Mutations in a minibinder against a Kosakonia DUF5615 domain-containing protein

Target, a DUF5615 domain-containing protein from Kosakonia: MTSNKRWLSFILAEEGTFDALLCKFERAFQQPLICRDDKGRYIARAVCQDFEIQVIDKQDRLSELLCDEHYVLDVIIASDDHFNEAFEARIKALLSDHAIQWTRRRWAPHSLS

Starting binder: NPVSKKEVEKAKRKGFDFRDVRDAYYRGDKKSLRRLVKEMVEAMRKQGISEAVIRGLEEIANR

A model of the two together, with the target as the first chain:
């Protein structure tokens, strides 16, 4: 089955523990985040009405190649209704309102046109 | 053999950048991940990058 998923990804500039960060995201998105160990990496996921999010720990306990200096937020959409600047601005405002800092954002696999 | 931080840094000094691999891996984009790893491994072999790094990337692509 082929899917045209799109990701709005943020490289976060948050210090502190993964658990503390997850608490910020639960407040910001008003959804519980379910944290699972995915082959040596903790990934916390929430399903919102029209999109999903995942918050990714810095460490991969199996491979140095995957270790990162930053936590990452992915906002995952399955339809183009949110593939626009208005949705991106809404997410940025949500992060700002809950003091969640980031340094870089990008859409994947393709940028907005 | 697990990949060391030193081996990762040596590959970076030779011009290899792991951000796109990590991003594709984190978002679950297996199609992009496999393509990126295949391309990087081919280039790494030509430049004599450690087999530990190459095997580590291939393992990531097959998870």
């Amino acid at each position: 089955m082929t899917s045209n998923k799109r990701w709005l990804s943020f490289i976060l500039a948050e210090e502190g523990t993964f658990d503390a960060l997850l608490c910020k995201f639960e407040r910001a998105f008003q959804q519980p985040l379910i944290c699972r160990d995915d082959k040596g990496r903790y990934i916390a996921r929430a399903v919102c009405q029209d999109f999903e999010i995942q918050v990714i720990d810095k460490q991969d306990r199996l491979s140095e190649l995957l270790c990162d200096e930053h936590y990452v937020l992915d906002v995952i959409i399955a339809s183009d209704d949110h593939f626009n600047e208005a949705f991106e601005a809404r997410i940025k405002a949500l992060l700002s309102d809950h003091a969640i800092q980031w340094t870089r954002r990008r859409w994947a696999p393709h940028s907005l046109s | 053999n697990p990949v060391s931080k030193k081996e990762v840094e040596k590959a970076k000094r030779k011009g290899f950048d792991f951000r796109d691999v990590r991003d594709a891996y984190y978002r679950g984009d297996k199609k992009s991940l496999r393509r990126l790893v295949k391309e990087m491994v081919e280039a790494m072999r030509k430049q004599g990058i450690s087999e530990a790094v190459i095997r580590g990337l291939e393992e990531i692509a097959n998870r």

All structures and effects on binding are computed predictions, not measurements.

1. Carrying D23L, the binder is predicted to bind better than the starting design. Binder D23, in helix 2, forms a salt bridge with target R106, whereas leucine only grazes target V72 and R106. Binder R27 leaves target A108 and the like-charged R106, gaining a hydrogen bond to S9 and a salt bridge with D74. Binder R22 gains contact with target D68, while binder Y26 loses its backbone hydrogen bond to target Q54. The benefit may come from this rearrangement more than from leucine's own contacts. The variant becomes the template, the best design so far, on which the next round builds.

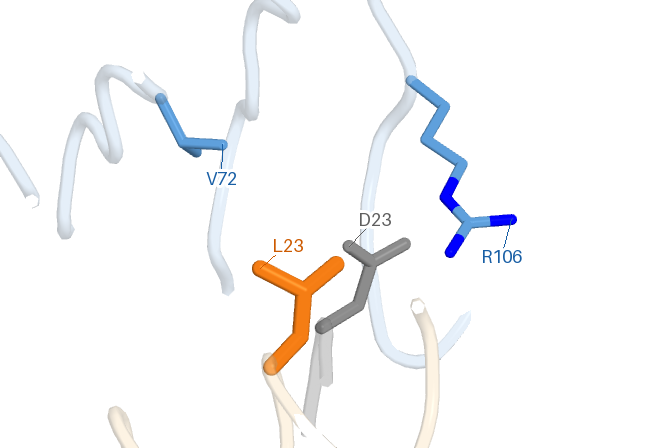
D23L near target V72 and R106, with the old side chain gray, the new one orange and target residues blue. Dashes in these pictures mark polar contacts in a single prediction; the text goes by what most predictions agree on, which may be fewer bonds.

2. After F18S, the binder is expected to hold the target far more loosely than the template does. Binder F18, in helix 2, rests against target L65, and the serine variant has no reliable bound pose. A small polar side chain probably cannot replace the ring as a hydrophobic cover for that leucine.

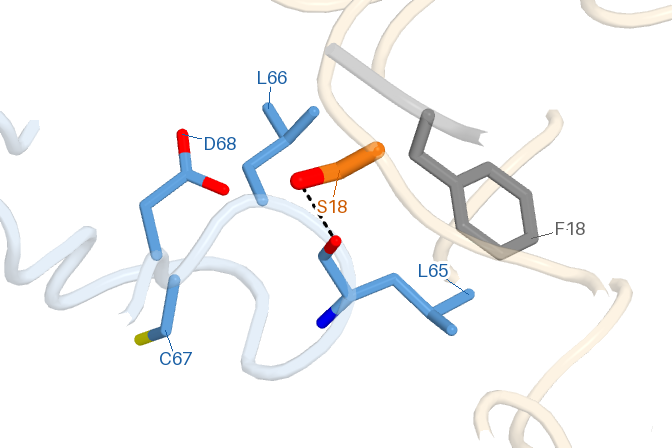
F18S with target L65, L66, C67 and D68.

3. With Y25F+R27E+R63K introduced, predicted affinity falls sharply. In the template, binder Y25 lies against target R41 and L66, binder R27 engages target W7, S9 and D74, and the binder's terminal R63 skims target L62, S63 and L66. The variant cannot be placed with confidence. Glutamate could repel target D74, but its effect is not separated from the other mutations.

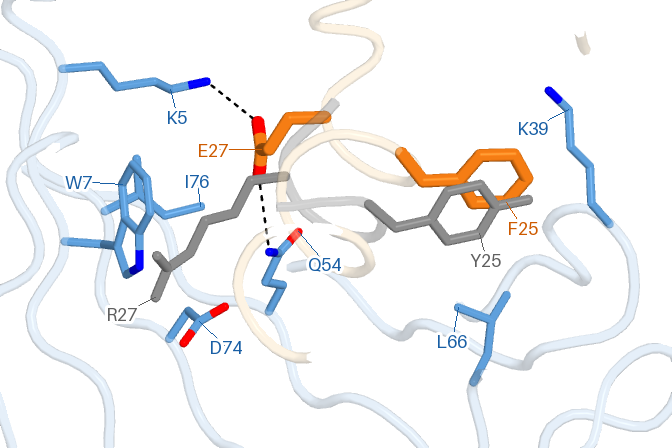
R27E and Y25F with target residues including W7, L66 and D74.

4. The mutation is R27H, and predicted affinity improves. At the end of helix 2, histidine keeps arginine's contact with target W7. It gives up the hydrogen bond to target S9 and replaces the salt bridge to target D74 with packing and a hydrogen bond. Binder R22 also gains a hydrogen bond to the backbone of target H70. A compact polar ring seems to suit a site bordered by tryptophan and aspartate. R27H joins the template.

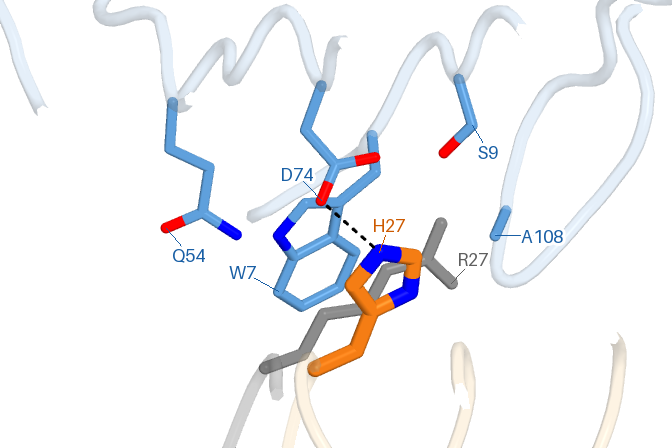
R27H with target W7, S9, Q54, D74 and A108.

5. Carrying Y26A+E39D+Q47M, the binder improves on the template in modelled binding. Binder Y26, in helix 2, hydrogen-bonds to target R41 and D60 and packs against R41 and I56, while alanine only brushes target R41, Q54 and I56. Binder positions 39 and 47, in helix 3, have no consistent target contact before or after. The contacts do not explain the gain, and no single mutation can be credited. All three are carried forward.

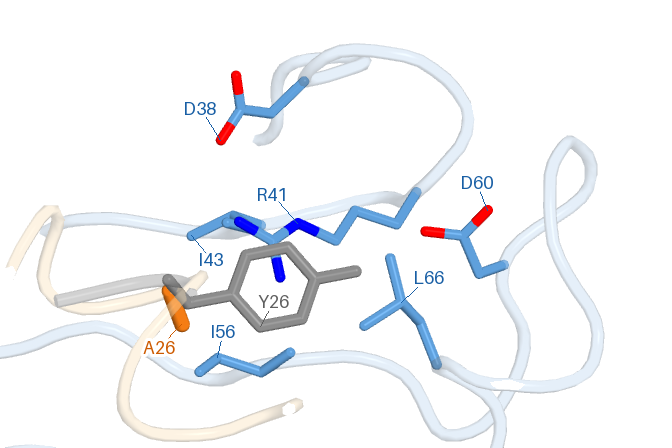
Y26A with target residues including R41, I56 and D60.

6. After R19H, the binder is predicted to grip the target more loosely than the template does. Binder R19, in helix 2, lies against target I11 and forms a salt bridge with D68, despite sitting near the positive R104. Histidine keeps the I11 contact but offers D68 only a hydrogen bond, and losing the charge pair plausibly accounts for the decline. Binder R22 also moves its hydrogen bond from the backbone of target H70 to that of K58, approaching the like-charged target R41.

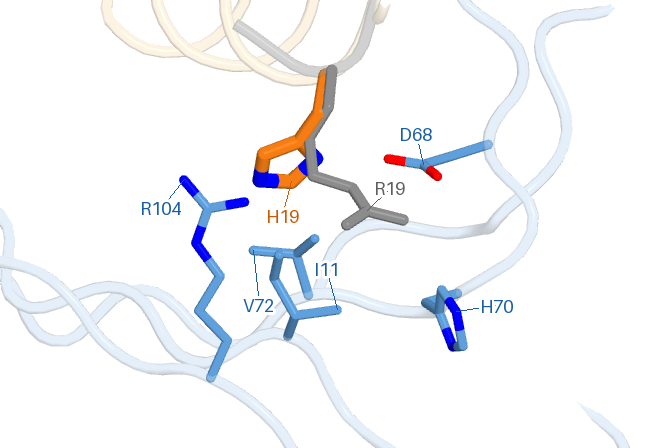
R19H with target I11, D68, H70, V72 and R104.

7. With G56S introduced, computed affinity falls. Binder G56, in helix 4, makes marginal contact with target L65, and serine lightly touches both L65 and S63. Binder V3 meanwhile loses its packing against target L65. The added side chain may disturb how the binder closes around this leucine.

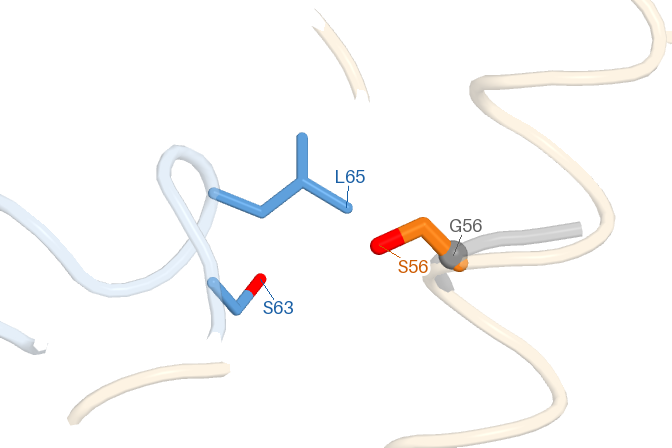
G56S with target S63 and L65.

8. This round brings R22I, and predicted affinity is roughly maintained. Binder R22, in helix 2, packs against target L66 and D68, forms a salt bridge with D68 and hydrogen-bonds to the backbones of target D57 and H70. Isoleucine retains only the packing, and binder Y25 loses contact with target R41. Nonpolar bulk can apparently stand in for arginine's polar network here. The template keeps R22.

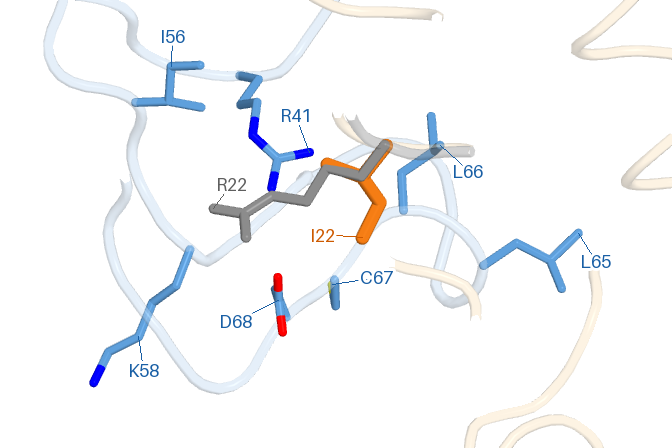
R22I with target residues including R41, L66 and D68.

9. Carrying K5H+H27K, the binder is severely impaired in predicted binding relative to the template. Binder K5, in helix 1, ordinarily leans on target E64, while binder H27 meets target W7 and hydrogen-bonds to D74. No dependable pose emerges for the variant. A flexible lysine may be a poor substitute for the histidine ring, although either mutation could be responsible.

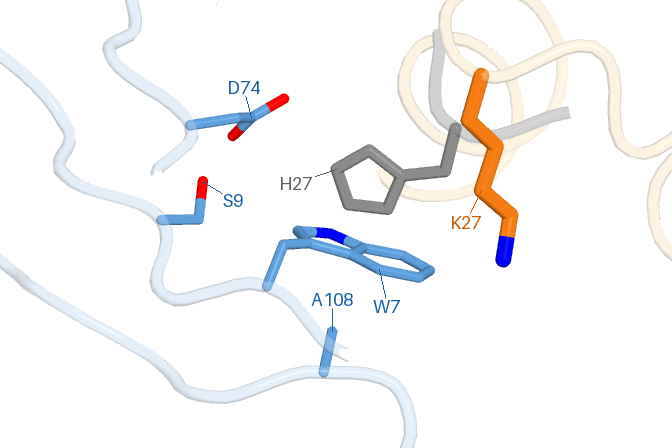
H27K with target W7, S9, D74 and A108.

10. After R19K, the binder's modelled hold on the target is far looser than the template's. Lysine preserves the salt bridge with target D68 and packs against that residue, but no longer reaches target I11. Binder L23 also loses the packing it has by now made with target V72. Together with round 6, this suggests that the position needs both the charge pair and the I11 contact, which only arginine supplies among the residues tried.

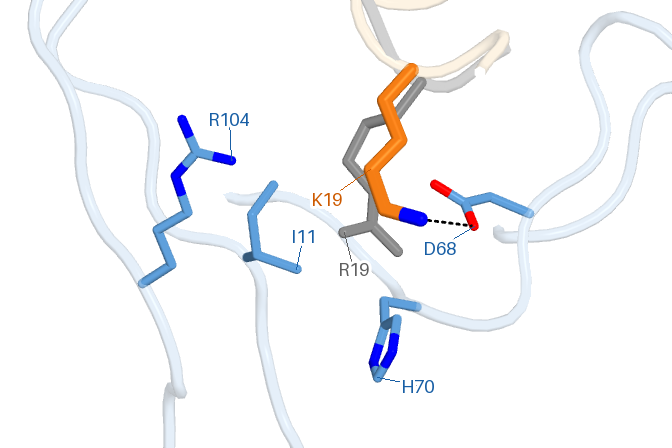
R19K with target I11, D68, H70 and R104.

11. With R22V+L23F introduced, predicted affinity drops steeply. Valine keeps only the contact with target L66, and phenylalanine leaves target V72 for W7, S9, R106 and A108. Binder Y25 loses target R41. Valine may be too short to reach target D68, or the ring may be too bulky for its site; the two effects are not separated. Touching more target residues does not in itself make a better fit.

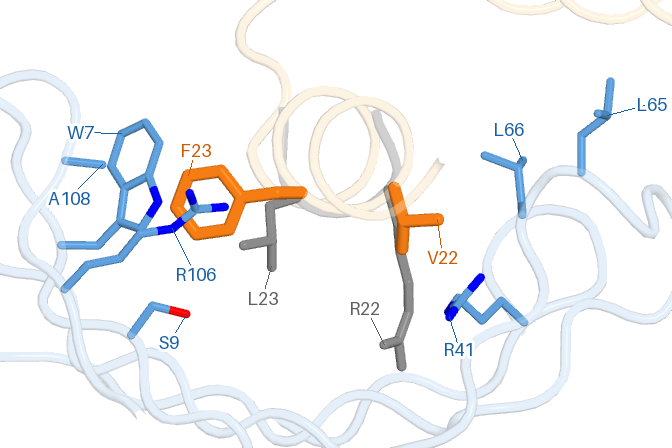
R22V+L23F with target residues including W7, L66, R106 and A108.

12. The mutation is V3L, and computed affinity worsens greatly. In the binder's N-terminal loop, valine and leucine both sit against target L65. The contacts offer no explanation for so large a loss from this conservative exchange.

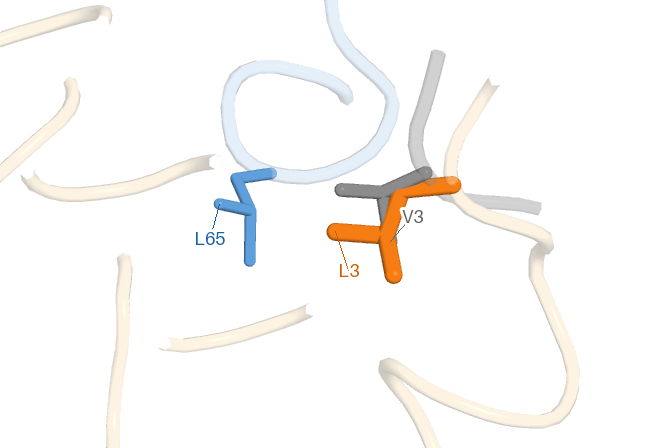
V3L with target L65.

13. Carrying H27Y, the binder is expected to bind far more weakly than the template. Histidine pairs contact with target W7 and a hydrogen bond to target D74, whereas the tyrosine variant has no trustworthy placement. Tyrosine is also aromatic and can donate a hydrogen bond, so its greater size may be the difficulty.

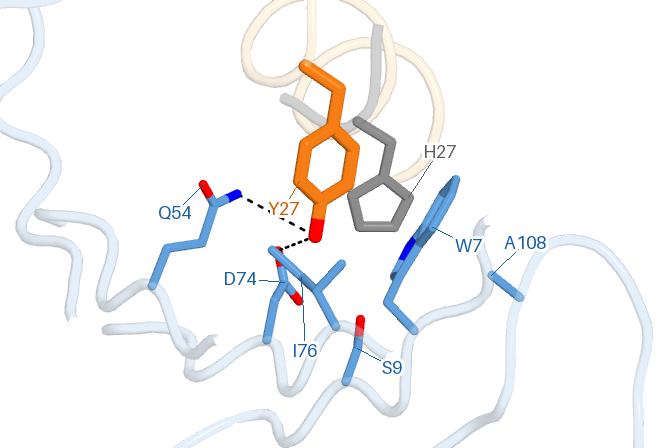
H27Y with target residues including W7, D74 and I76.

14. After L23M+G56K, the binder is predicted to hold on much more loosely than the template does. Binder L23 ordinarily contacts target V72, and binder G56 lies at the edge of target L65. The variant's binding mode is uncertain. A long, charged side chain crowding L65 would be consistent with round 7, but methionine may also contribute.

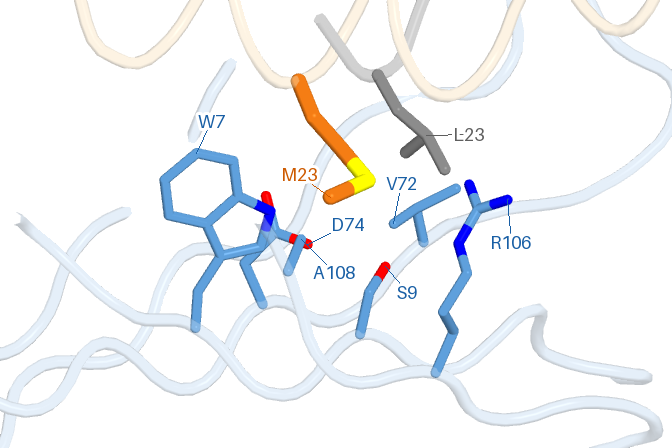
L23M with target residues including V72, D74 and R106.

15. With R22M+A26I introduced, predicted affinity rises sharply. Methionine gives up arginine's polar bonds, keeps its packing against target L66 and D68, and adds target R41. Isoleucine settles against target R41 and I56, which alanine hardly reaches. Binder R19 and H27 gain packing with target D68 and D74, respectively, while binder L23 loses target V72 and binder Y25 loses target R41. The new side chains, one helical turn apart, probably fill this patch better together, though neither is tested alone. Both enter the template.

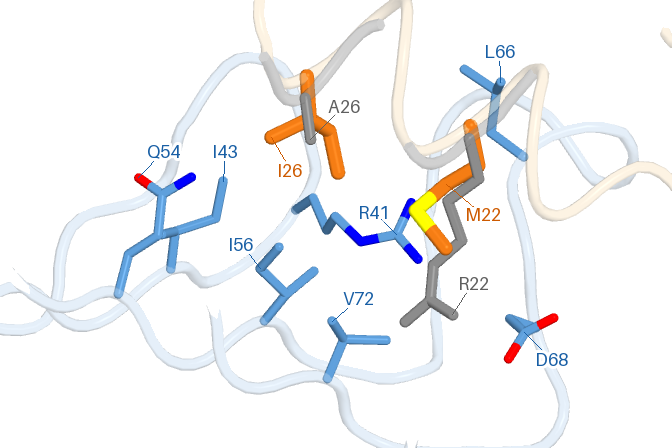
R22M+A26I with target residues including R41, I56, L66 and D68.

16. This round brings F18D+D20P+Y25F, and predicted affinity worsens greatly. In the template, binder F18 and Y25 cover target L65 and L66, respectively, and binder D20 forms a salt bridge with target R106. The variant yields no credible pose. Aspartate would put a charge beside a leucine, and proline removes the salt bridge and may strain helix 2. The share of each mutation, including the lost tyrosine hydroxyl, is unknown.

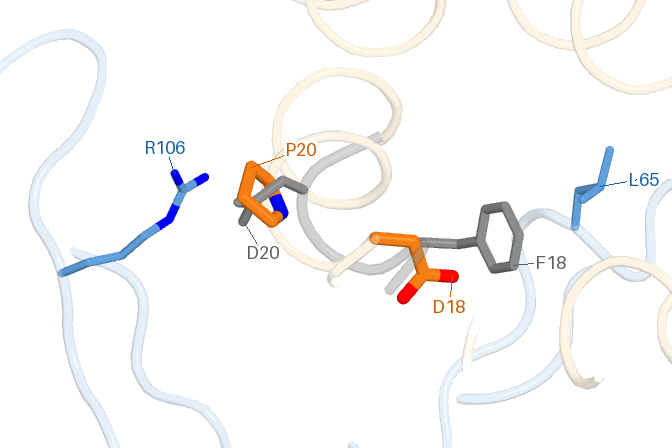
F18D and D20P, overlaid on the template's pose, with target L65 and R106.

17. Carrying H27Y, now alongside M22 and I26, the binder is impaired in predicted binding relative to the template. Tyrosine reproduces histidine's contacts with target W7 and D74 and adds a hydrogen bond to W7, but binder D20 loses its salt bridge with target R106. In keeping with round 13, the larger ring may fit only at a cost elsewhere. The template keeps H27.

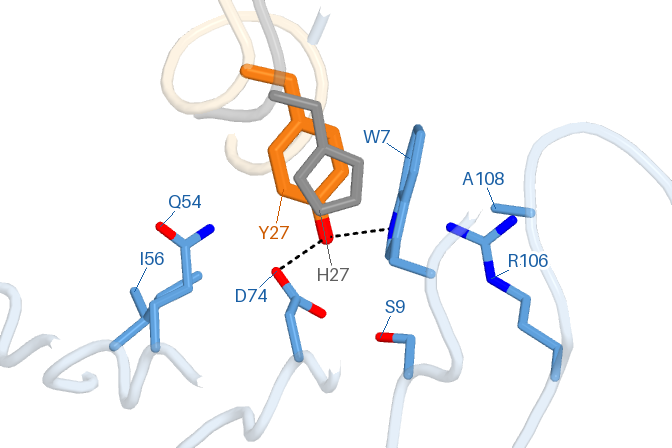
H27Y with target residues including W7, D74 and R106.

The best design is the round 15 template, which carries R22M+D23L+Y26I+R27H+E39D+Q47M and is predicted to bind far better than the starting binder.

Final binder: NPVSKKEVEKAKRKGFDFRDVMLAYIHGDKKSLRRLVKDMVEAMRKMGISEAVIRGLEEIANR

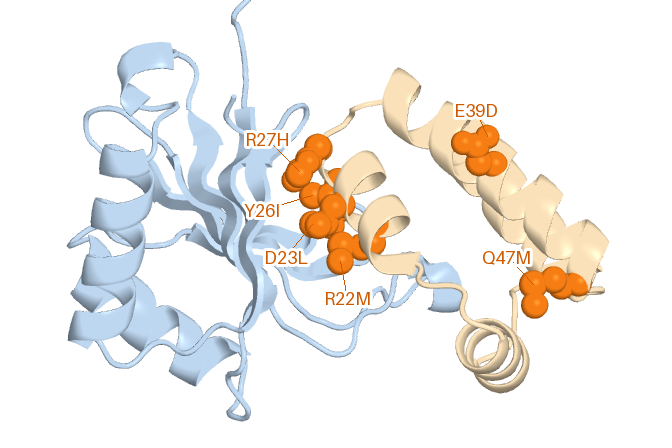
The final complex, with the target pale blue, the binder pale orange and side chains that differ from the start as orange spheres.

The predictions favor a binder that surrounds target L65 and L66 with hydrophobic side chains. In the confidently modelled final interface, binder V3, V8, F18, L57 and I60 contact L65, while binder M22, Y25 and I60 contact L66. Binder K5 and V8 rest against the adjacent target E64.

Helix 2 carries the rest of the interface. The predictions favor arginine at binder position 19 to span target I11 and D68, and histidine at 27 to meet target W7 and D74. They favor the nonpolar pair of methionine at 22 and isoleucine at 26 over the patch around target R41, I56 and L66. At binder position 23, leucine is preferred to aspartate, and binder D20 still supplies a salt bridge to target R106.

The single mutations to avoid, on these predictions, are serine at binder position 18 or 56, leucine at 3, lysine or histidine at 19, and tyrosine at 27. Glutamate or lysine at 27, valine at 22 and larger residues at 23 are suspect, but appear only in combinations. Shape seems to matter as much as chemical class, since even V3L and R19K bring large predicted losses.